The target is a bacterial UPF0033 domain-containing protein.

Target sequence: MDIRAHVCPMTWVRVKLALERVDSGALLEVLLRGDEPLRNIPRSAAGEGHELVSSGPGHADGEHRLVLRKKR

Starting nanobody, numbered sequentially along the chain: QVQLQESGGGLVQPGGSLRLSCAASGFKLRDYLMSWVRQAPGEGREWVSSIIPEGGSTYYADSVKGRFTIARDNVKNTLYLLMDSLKSDDTAVYYCARLASIYGENSWGQGTQVTVSS

Co-folded model of the target and the binder:
């Protein structure tokens, strides 16, 4: 079993669940590590109609911050 | 403990201005996405504005864009909403919220009432 495939679906599922708790049009901050989630999460969010409004470094080495806007 | 306390609401005439404040404790505002959300009587919650960590870019709902300004004072650890050109449709309880975690619950203040009436 490819452990990387398991990690990818579970990471997006967690972000998706967090977005369901946020009001339409509001923003969600996501802190990530690794190149794969950093590429996958914006793509998956866009696929469901959400917007990436900011991307940049997080607060620790290797950490990245995404800010998503939930679809209206 | 994370705590948020709003203040500055009140009764104001149409076209008037108010500044709402949100004092935060238990965390640093600069490290989190911070938002204002409002709820009018008999309606659901409506997102109003957000400010992102470091860099401080600001975002507004279409209904308030150009009239409201969100701001953050990292020294006082206080979030502001400057409201200009107020309309009766802006009447609501305004909440300060931390919308930061993909795992945890959002944190909300108790709200402050804004009433726009002649």
């Amino acid at each position: 079993m490819d452990i990387r495939a398991h990690v990818c679906p579970m990471t997006w599922v967690r972000v998706k669940l967090a977005l369901e708790r946020v009001d339409s049009g509001a923003l969600l901050e996501v802190l990530l590590r690794g190149d794969e989630p950093l590429r996958n999460i914006p793509r998956s969010a866009a696929g469901e109609g959400h917007e990436l409004v900011s991307s940049g470094p997080g607060h620790a080495d290797g950490e990245h911050r995404l800010v998503l806007r939930k679809k209206r | 403990q994370v705590q948020l306390q709003e203040s500055g609401g009140g009764l104001v005439q149409p076209g008037g201005s108010l500044r709402l404040s949100c004092a935060a404790s238990g965390f640093k505002l600069r490290d989190y996405l911070m938002s204002w959300v409002r709820q009018a009587p008999g309606e659901g919650r409506e997102w109003v504005s957000s400010i992102i960590p470091e860099g401080g870019s600001t975002y507004y709902a279409d209904s308030v864009k150009g009239r409201f300004t969100i701001a953050r004072d990292n020294v006082k650890n206080t979030l502001y909403l400057l409201m200009d050109s107020l309309k009766s449709d802006d009447t609501a309880v305004y909440y300060c919220a931390r919308l930061a975690s993909i795992y945890g619950e959002n944190s909300w203040g108790q709200g402050t009432q804004v009433t726009v009436s002649s």

All structures and binding effects described here are computed, and none has been measured.

## Round 1

Y59→L + I102→D is predicted to weaken binding greatly. In the starting nanobody, Y59 of CDR2 lies against target L27 and V53 and hydrogen-bonds to the V53 backbone, while I102 of CDR3 rests on target A18. Leucine has neither ring nor hydroxyl, and aspartate brings charge to a nonpolar contact. Either could matter, but the variant has no reliable pose to inspect. The starting design remains the current lead.

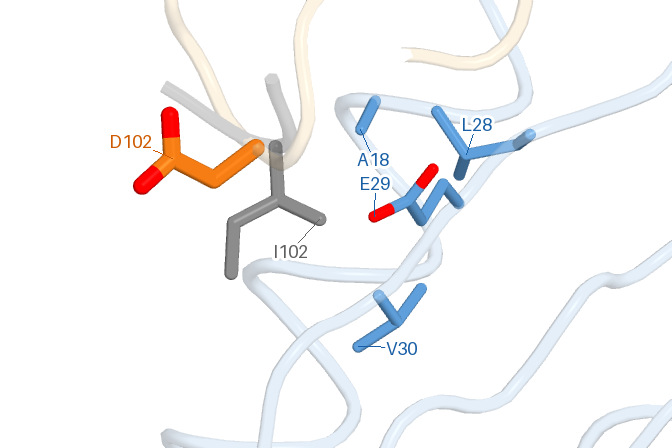
I102→D laid onto the earlier pose near target A18, L28, E29 and V30, with the old side chain gray, the new one orange and target residues blue. Only one of the repeated predictions is pictured each time, with dashes for its possible hydrogen bonds; a bond that most other predictions lack is treated as absent in the text.

## Round 2

D31→Y + Y59→V is also predicted to weaken binding sharply, and is dropped. Binder D31, in CDR1, only grazes target H59, so the more evident loss is binder Y59, whose reach across the target's strands a short valine is unlikely to match. This is tentative, as the variant cannot be placed with confidence.

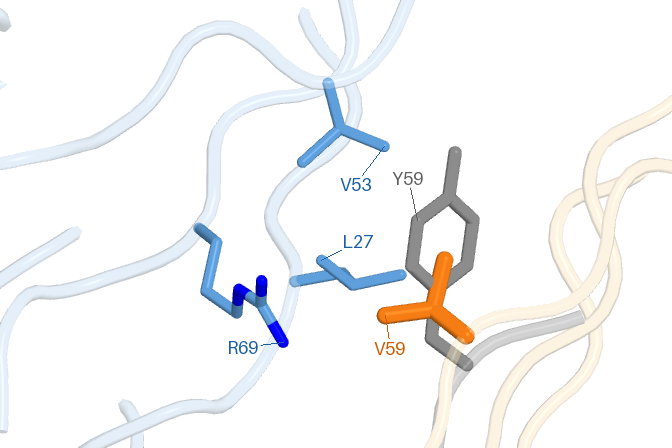
Y59→V beside target L27, V53 and R69.

## Round 3

D31→N + A100→I is predicted to strengthen binding greatly, and the variant becomes the current lead. Binder N31 stays peripheral, brushing target H59 and R65. In CDR3, A100 scarcely reached target E29, whereas I100 packs against target L31. Binder S101 also gains a backbone-to-backbone hydrogen bond with target L31, and binder Y103 meets target L32, although binder S50 leaves target L27. The larger, β-branched isoleucine may help seat CDR3 along this strand, but its effect is not separated from that of N31.

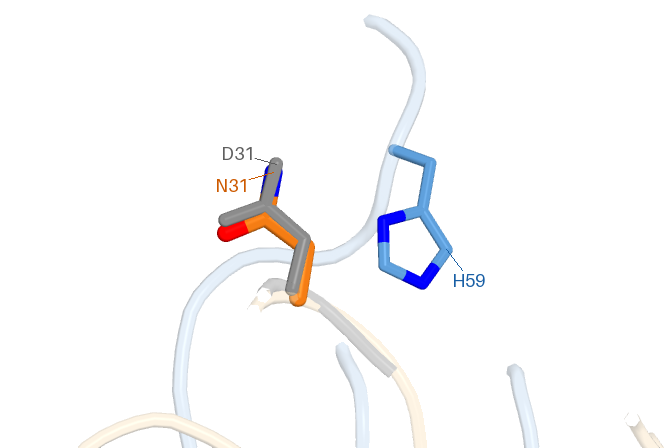
D31→N near target H59, with the previous binder laid onto the new pose.

## Round 4

I52→L + S101→H is predicted to weaken binding, so the current lead stands. In CDR2, I52 lightly touches target L27, V53, S54 and V67, while leucine settles on V67. Binder S101 pairs its backbone with target E29 and L31. Histidine keeps the packing on target L28 and adds A18, but loses the bond to L31. The extra side-chain contact may not repay the reduced backbone pairing.

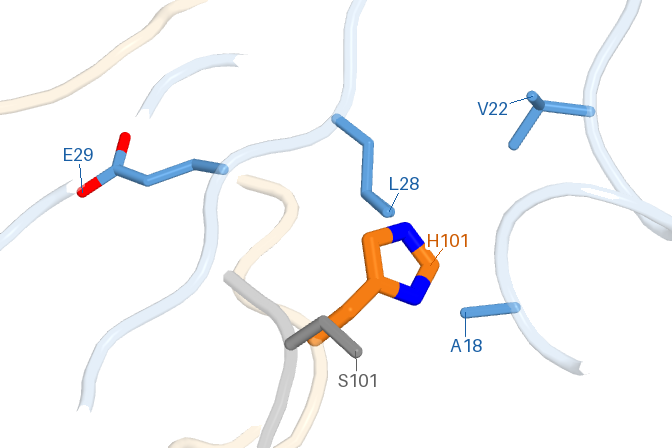
S101→H among target A18, V22, L28 and E29.

## Round 5

A large weakening of binding is predicted for L99→K + I102→E, which is not kept. Binder position 99 only skims target E29 with either side chain. Binder I102, which in the current lead lies against target R14, V15 and V30, gives way to a glutamate that forms a salt bridge with target R21. Binder S50 regains target L27, but binder L33 loses its packing on target L28 and V67 and its backbone hydrogen bond to E29. The new ion pair apparently cannot offset this loosening along the strands.

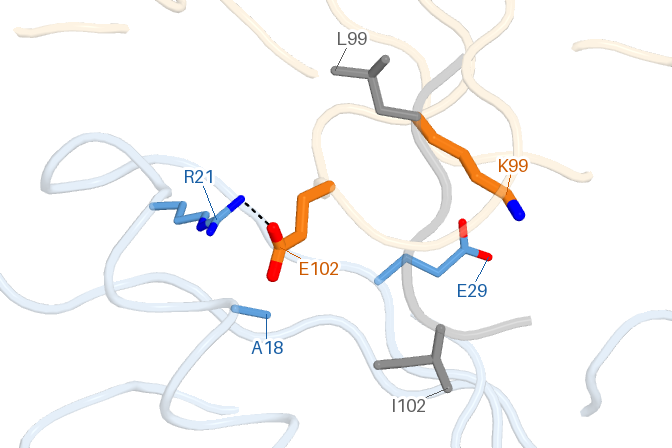
L99→K + I102→E near target A18, R21 and E29, with the previous binder laid onto the new pose.

## Round 6

I52→L + I100→A is predicted to weaken binding severely and is set aside. No dependable pose emerges. Returning binder position 100 to alanine removes the side chain that packed on target L31, which fits a role for isoleucine in the round 3 gain. However, I52→L also appeared in the unfavorable round 4 and may share the cost.

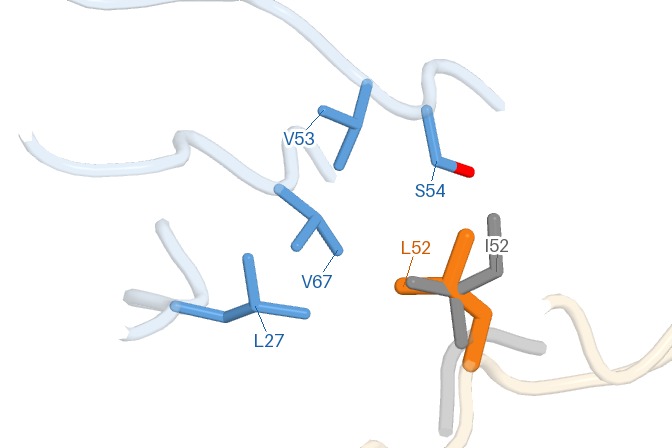
I52→L beside target L27, V53, S54 and V67.

## Round 7

I52→T + I102→G is predicted to leave binding essentially unchanged, and the current lead is retained. Binder T52 makes no lasting contact, and G102 trades the packing on target R14, V15 and V30 for a faint touch on target L31.

Elsewhere, binder N31 and S50 gain packing on target H59 and L27 respectively, and binder L99 pairs its backbone with target E29. Binder L33, W47 and Y59 lose target V67, D23 and R69 respectively. The isoleucines at 52 and 102 thus seem dispensable, perhaps because other contacts compensate.

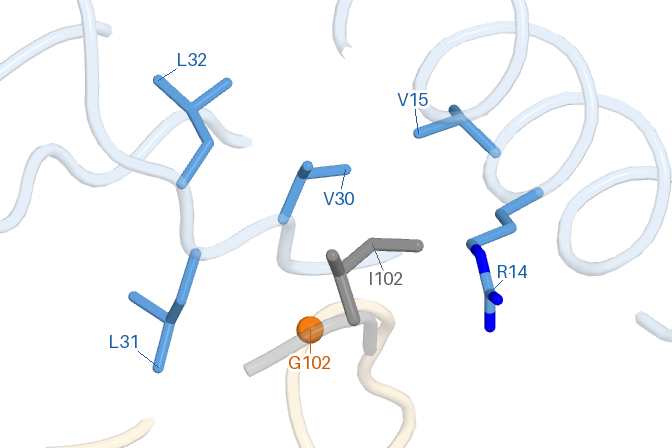
I102→G near target R14, V15, V30, L31 and L32.

## Round 8

With Y59→E + I102→Y, binding is predicted to weaken greatly, and neither substitution is kept. Binder Y59 packs on target L27 and R69 in the current lead. Glutamate might in principle pair with the arginine, but would cover the leucine poorly, and tyrosine adds considerable bulk to CDR3. Without a trustworthy pose, the cause stays open.

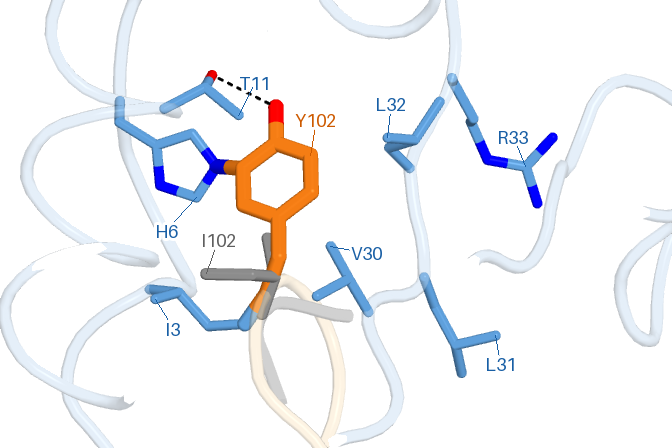
I102→Y with target I3, H6, T11 and V30 to R33.

## Round 9

P53→R + Y59→D is predicted to weaken binding by a wide margin and is discarded. Binder P53 rests against target R65, so arginine would bring like charges together while removing proline's constraint on CDR2. Aspartate would put a short, charged group beside nonpolar target L27. Both explanations are inferred from the current lead, since the variant's placement is uncertain.

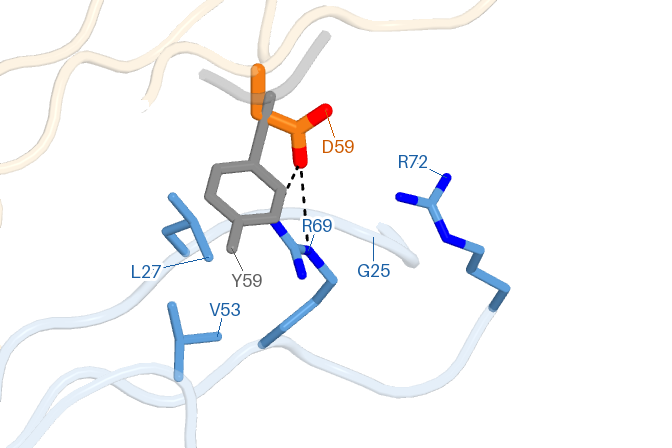
Y59→D near target G25, L27, V53, R69 and R72.

## Round 10

Predicted binding again weakens sharply with Y59→D + I100→V, leaving the current lead in place. No convincing complex is obtained. Valine preserves the branching and nonpolar character of binder I100, so suspicion falls mainly on the loss of the ring at binder position 59, though a shorter reach toward target L31 could contribute.

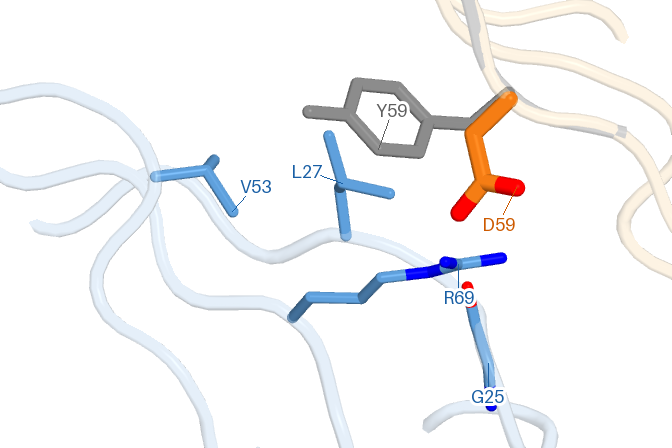
Y59→D laid onto the earlier pose, beside target G25, L27, V53 and R69.

## Round 11

I52→M + Y59→M is predicted to weaken binding greatly and is not adopted. Binder M52 packs on target V67, while M59 keeps target L27 but not R69. Binder I100 gains contact with target E29, and framework W47 loses target D23. A flexible methionine may be a poor replacement for a flat ring, but these modest changes do not fully explain so large an effect.

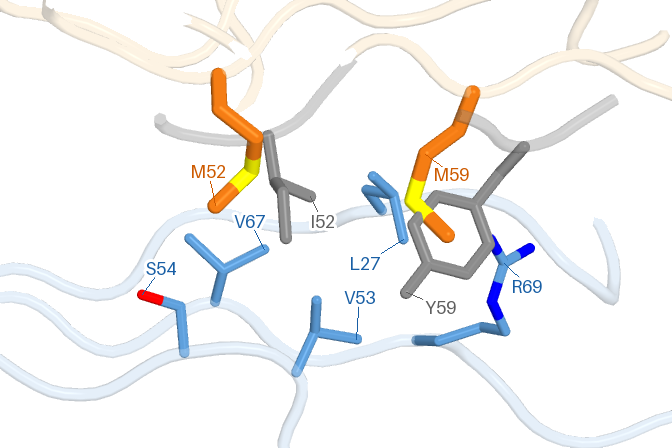
I52→M + Y59→M with target L27, V53, S54, V67 and R69.

## Round 12

For L33→K + Y59→W, the prediction is much weaker binding, so the current lead continues. Binder L33, in CDR1, packs on target L27, L28, E29 and V67 and makes a backbone hydrogen bond to E29. Lysine would carry charge into this largely nonpolar patch, and tryptophan, though aromatic, is bulkier than tyrosine. The variant has no well-defined pose, and neither substitution can be blamed alone.

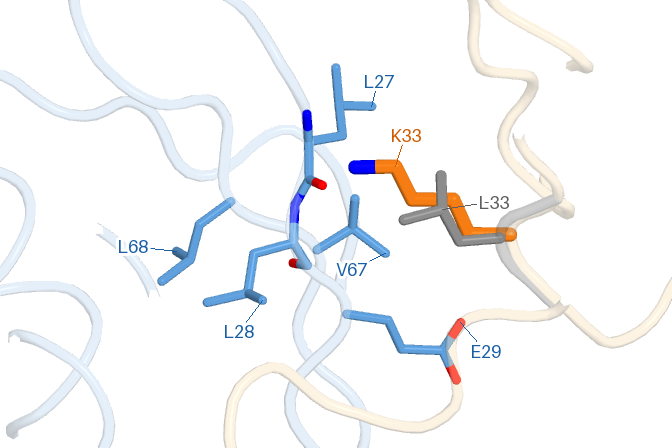
L33→K laid onto the earlier pose, among target L27, L28, E29, V67 and L68.

## Round 13

K28→T + I52→L is predicted to weaken binding and is not carried forward. Binder position 28, in CDR1, has no persistent target contact before or after. Binder L52 packs on target V53 and V67, and binder S50 regains target L27, yet binder S101 loses its backbone bond to target L31. The same bond disappeared in round 4, suggesting that leucine at 52 improves local packing at the expense of CDR3 pairing.

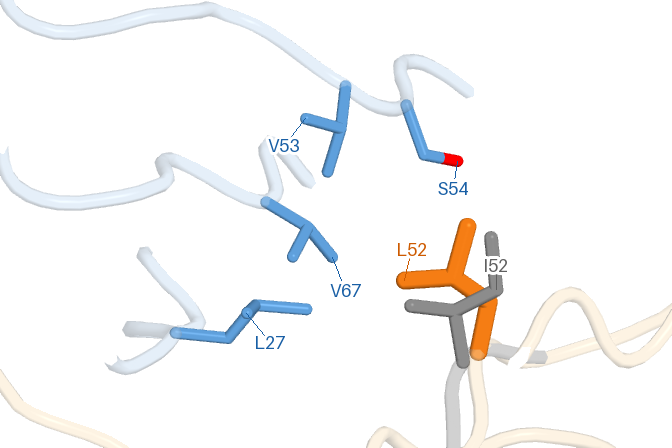
I52→L against target L27, V53, S54 and V67.

## Round 14

Y32→S + L33→I is predicted to weaken binding severely, and the pair is dropped. Serine removes the binder ring that lies on target H59. Isoleucine is as nonpolar as leucine but branches closer to the backbone, which may fit poorly against target L27 to E29. The modelled placement is too unsure to distinguish these possibilities.

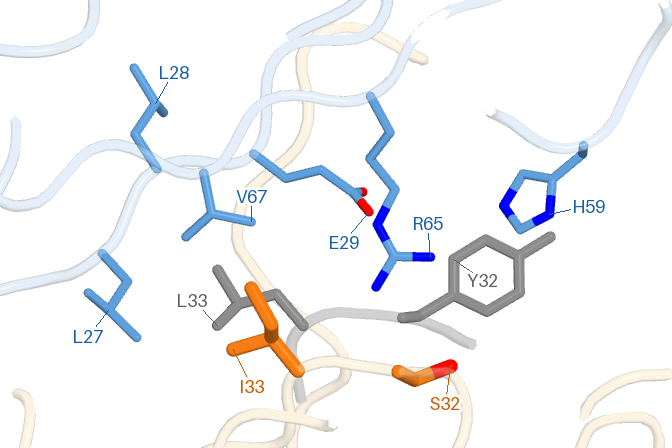
Y32→S + L33→I near target L27, L28, E29, H59, R65 and V67.

## Round 15

S101→A + Y103→D is predicted to strengthen binding, and both substitutions enter the current lead. Binder A101 keeps the backbone bond to target E29, loses that to L31, and packs on V30 instead of L28. Binder D103 gives up tyrosine's packing on target L31 and L32 and only brushes R14.

The pose shifts as well. Binder N31 now packs on target H59 and makes a backbone hydrogen bond to target R65, and framework R45 bonds to the backbone of target R21. Binder Y32 and L33 lose target H59 and V67 respectively, and binder W47 loses a backbone hydrogen bond to target D23. The gain may come from this overall reseating, in which the bond to target L31 appears expendable.

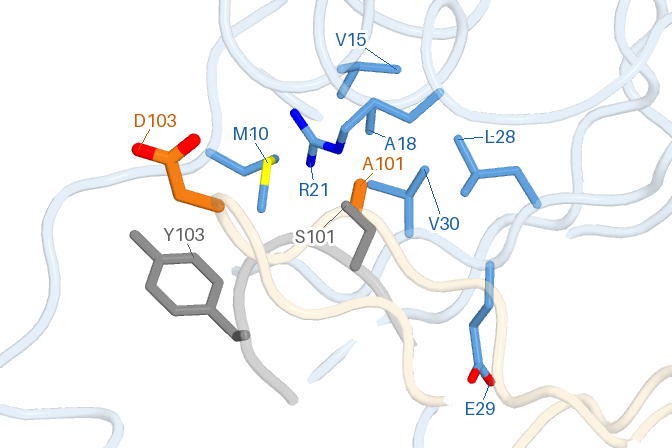
S101→A + Y103→D with target M10, V15, A18, R21 and L28 to V30.

## Round 16

L99→Q + I100→P is predicted to weaken binding greatly and is not retained. In the current lead, binder L99 packs on target V22 and pairs its backbone with target E29, while I100 covers target E29 and L31. Q99 holds no stable contact, and P100 merely grazes E29. Glutamine's polarity and proline's restricted backbone plausibly disrupt this strand-like stretch. The pose moves, restoring the contacts of binder Y32 with target H59 and binder Y59 with target R69, but undoing those that binder N31 and R45 gained in round 15.

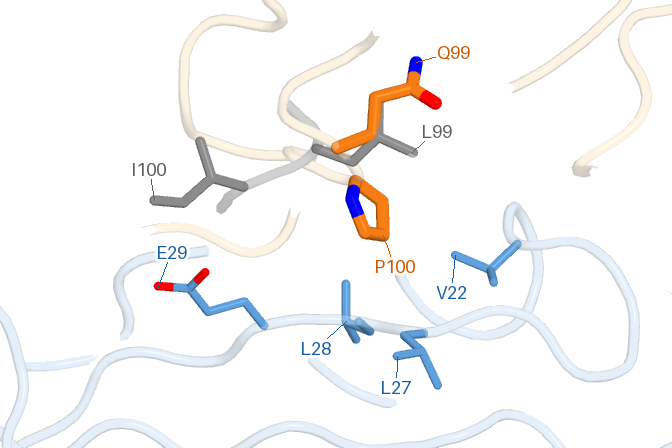
L99→Q + I100→P near target V22, L27, L28 and E29, with the previous binder laid onto the new pose.

## Final design and interface preferences

The best design is that of round 15, carrying D31→N + A100→I + S101→A + Y103→D. It is predicted to bind far more strongly than the starting nanobody, and its interface is modelled with confidence.

Final sequence: QVQLQESGGGLVQPGGSLRLSCAASGFKLRNYLMSWVRQAPGEGREWVSSIIPEGGSTYYADSVKGRFTIARDNVKNTLYLLMDSLKSDDTAVYYCARLIAIDGENSWGQGTQVTVSS

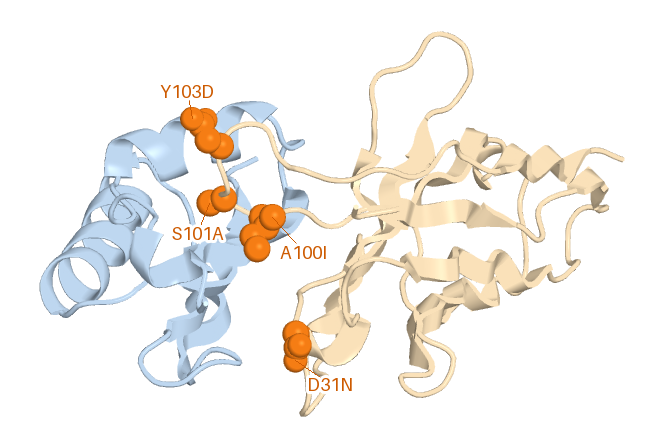
The final complex, with the target pale blue, the binder pale orange and side chains that differ from the start as orange spheres.

The predictions favor a binder that combines backbone hydrogen bonds to target E29 with nonpolar packing along the strand from target G25 to L31. In CDR3, this means leucine at 99 against target V22, a branched hydrophobic residue at 100 over target E29 and L31, and a small residue at 101 against target V30. Binder L33 covers target L27 to E29, while binder W47, S50 and Y59 converge on target L27. Around this core, binder I52 meets target V67, binder P53 and a neutral, polar N31 engage target R65, and framework R45 forms a salt bridge with target D23.

Because substitutions came in pairs, preferences at single positions remain inferences. The most consistent is to keep binder Y59, since every variant replacing it is predicted to bind far more weakly. The predictions also disfavor replacing binder L33, placing leucine or methionine at 52, putting polar residues at 99, and shortening I100 or changing it to proline. Binder position 102 tolerates glycine, at least alongside T52, whereas variants with acidic or aromatic residues there fare poorly. An added contact or salt bridge brings no predicted benefit when the binder's hold on the target strand loosens overall.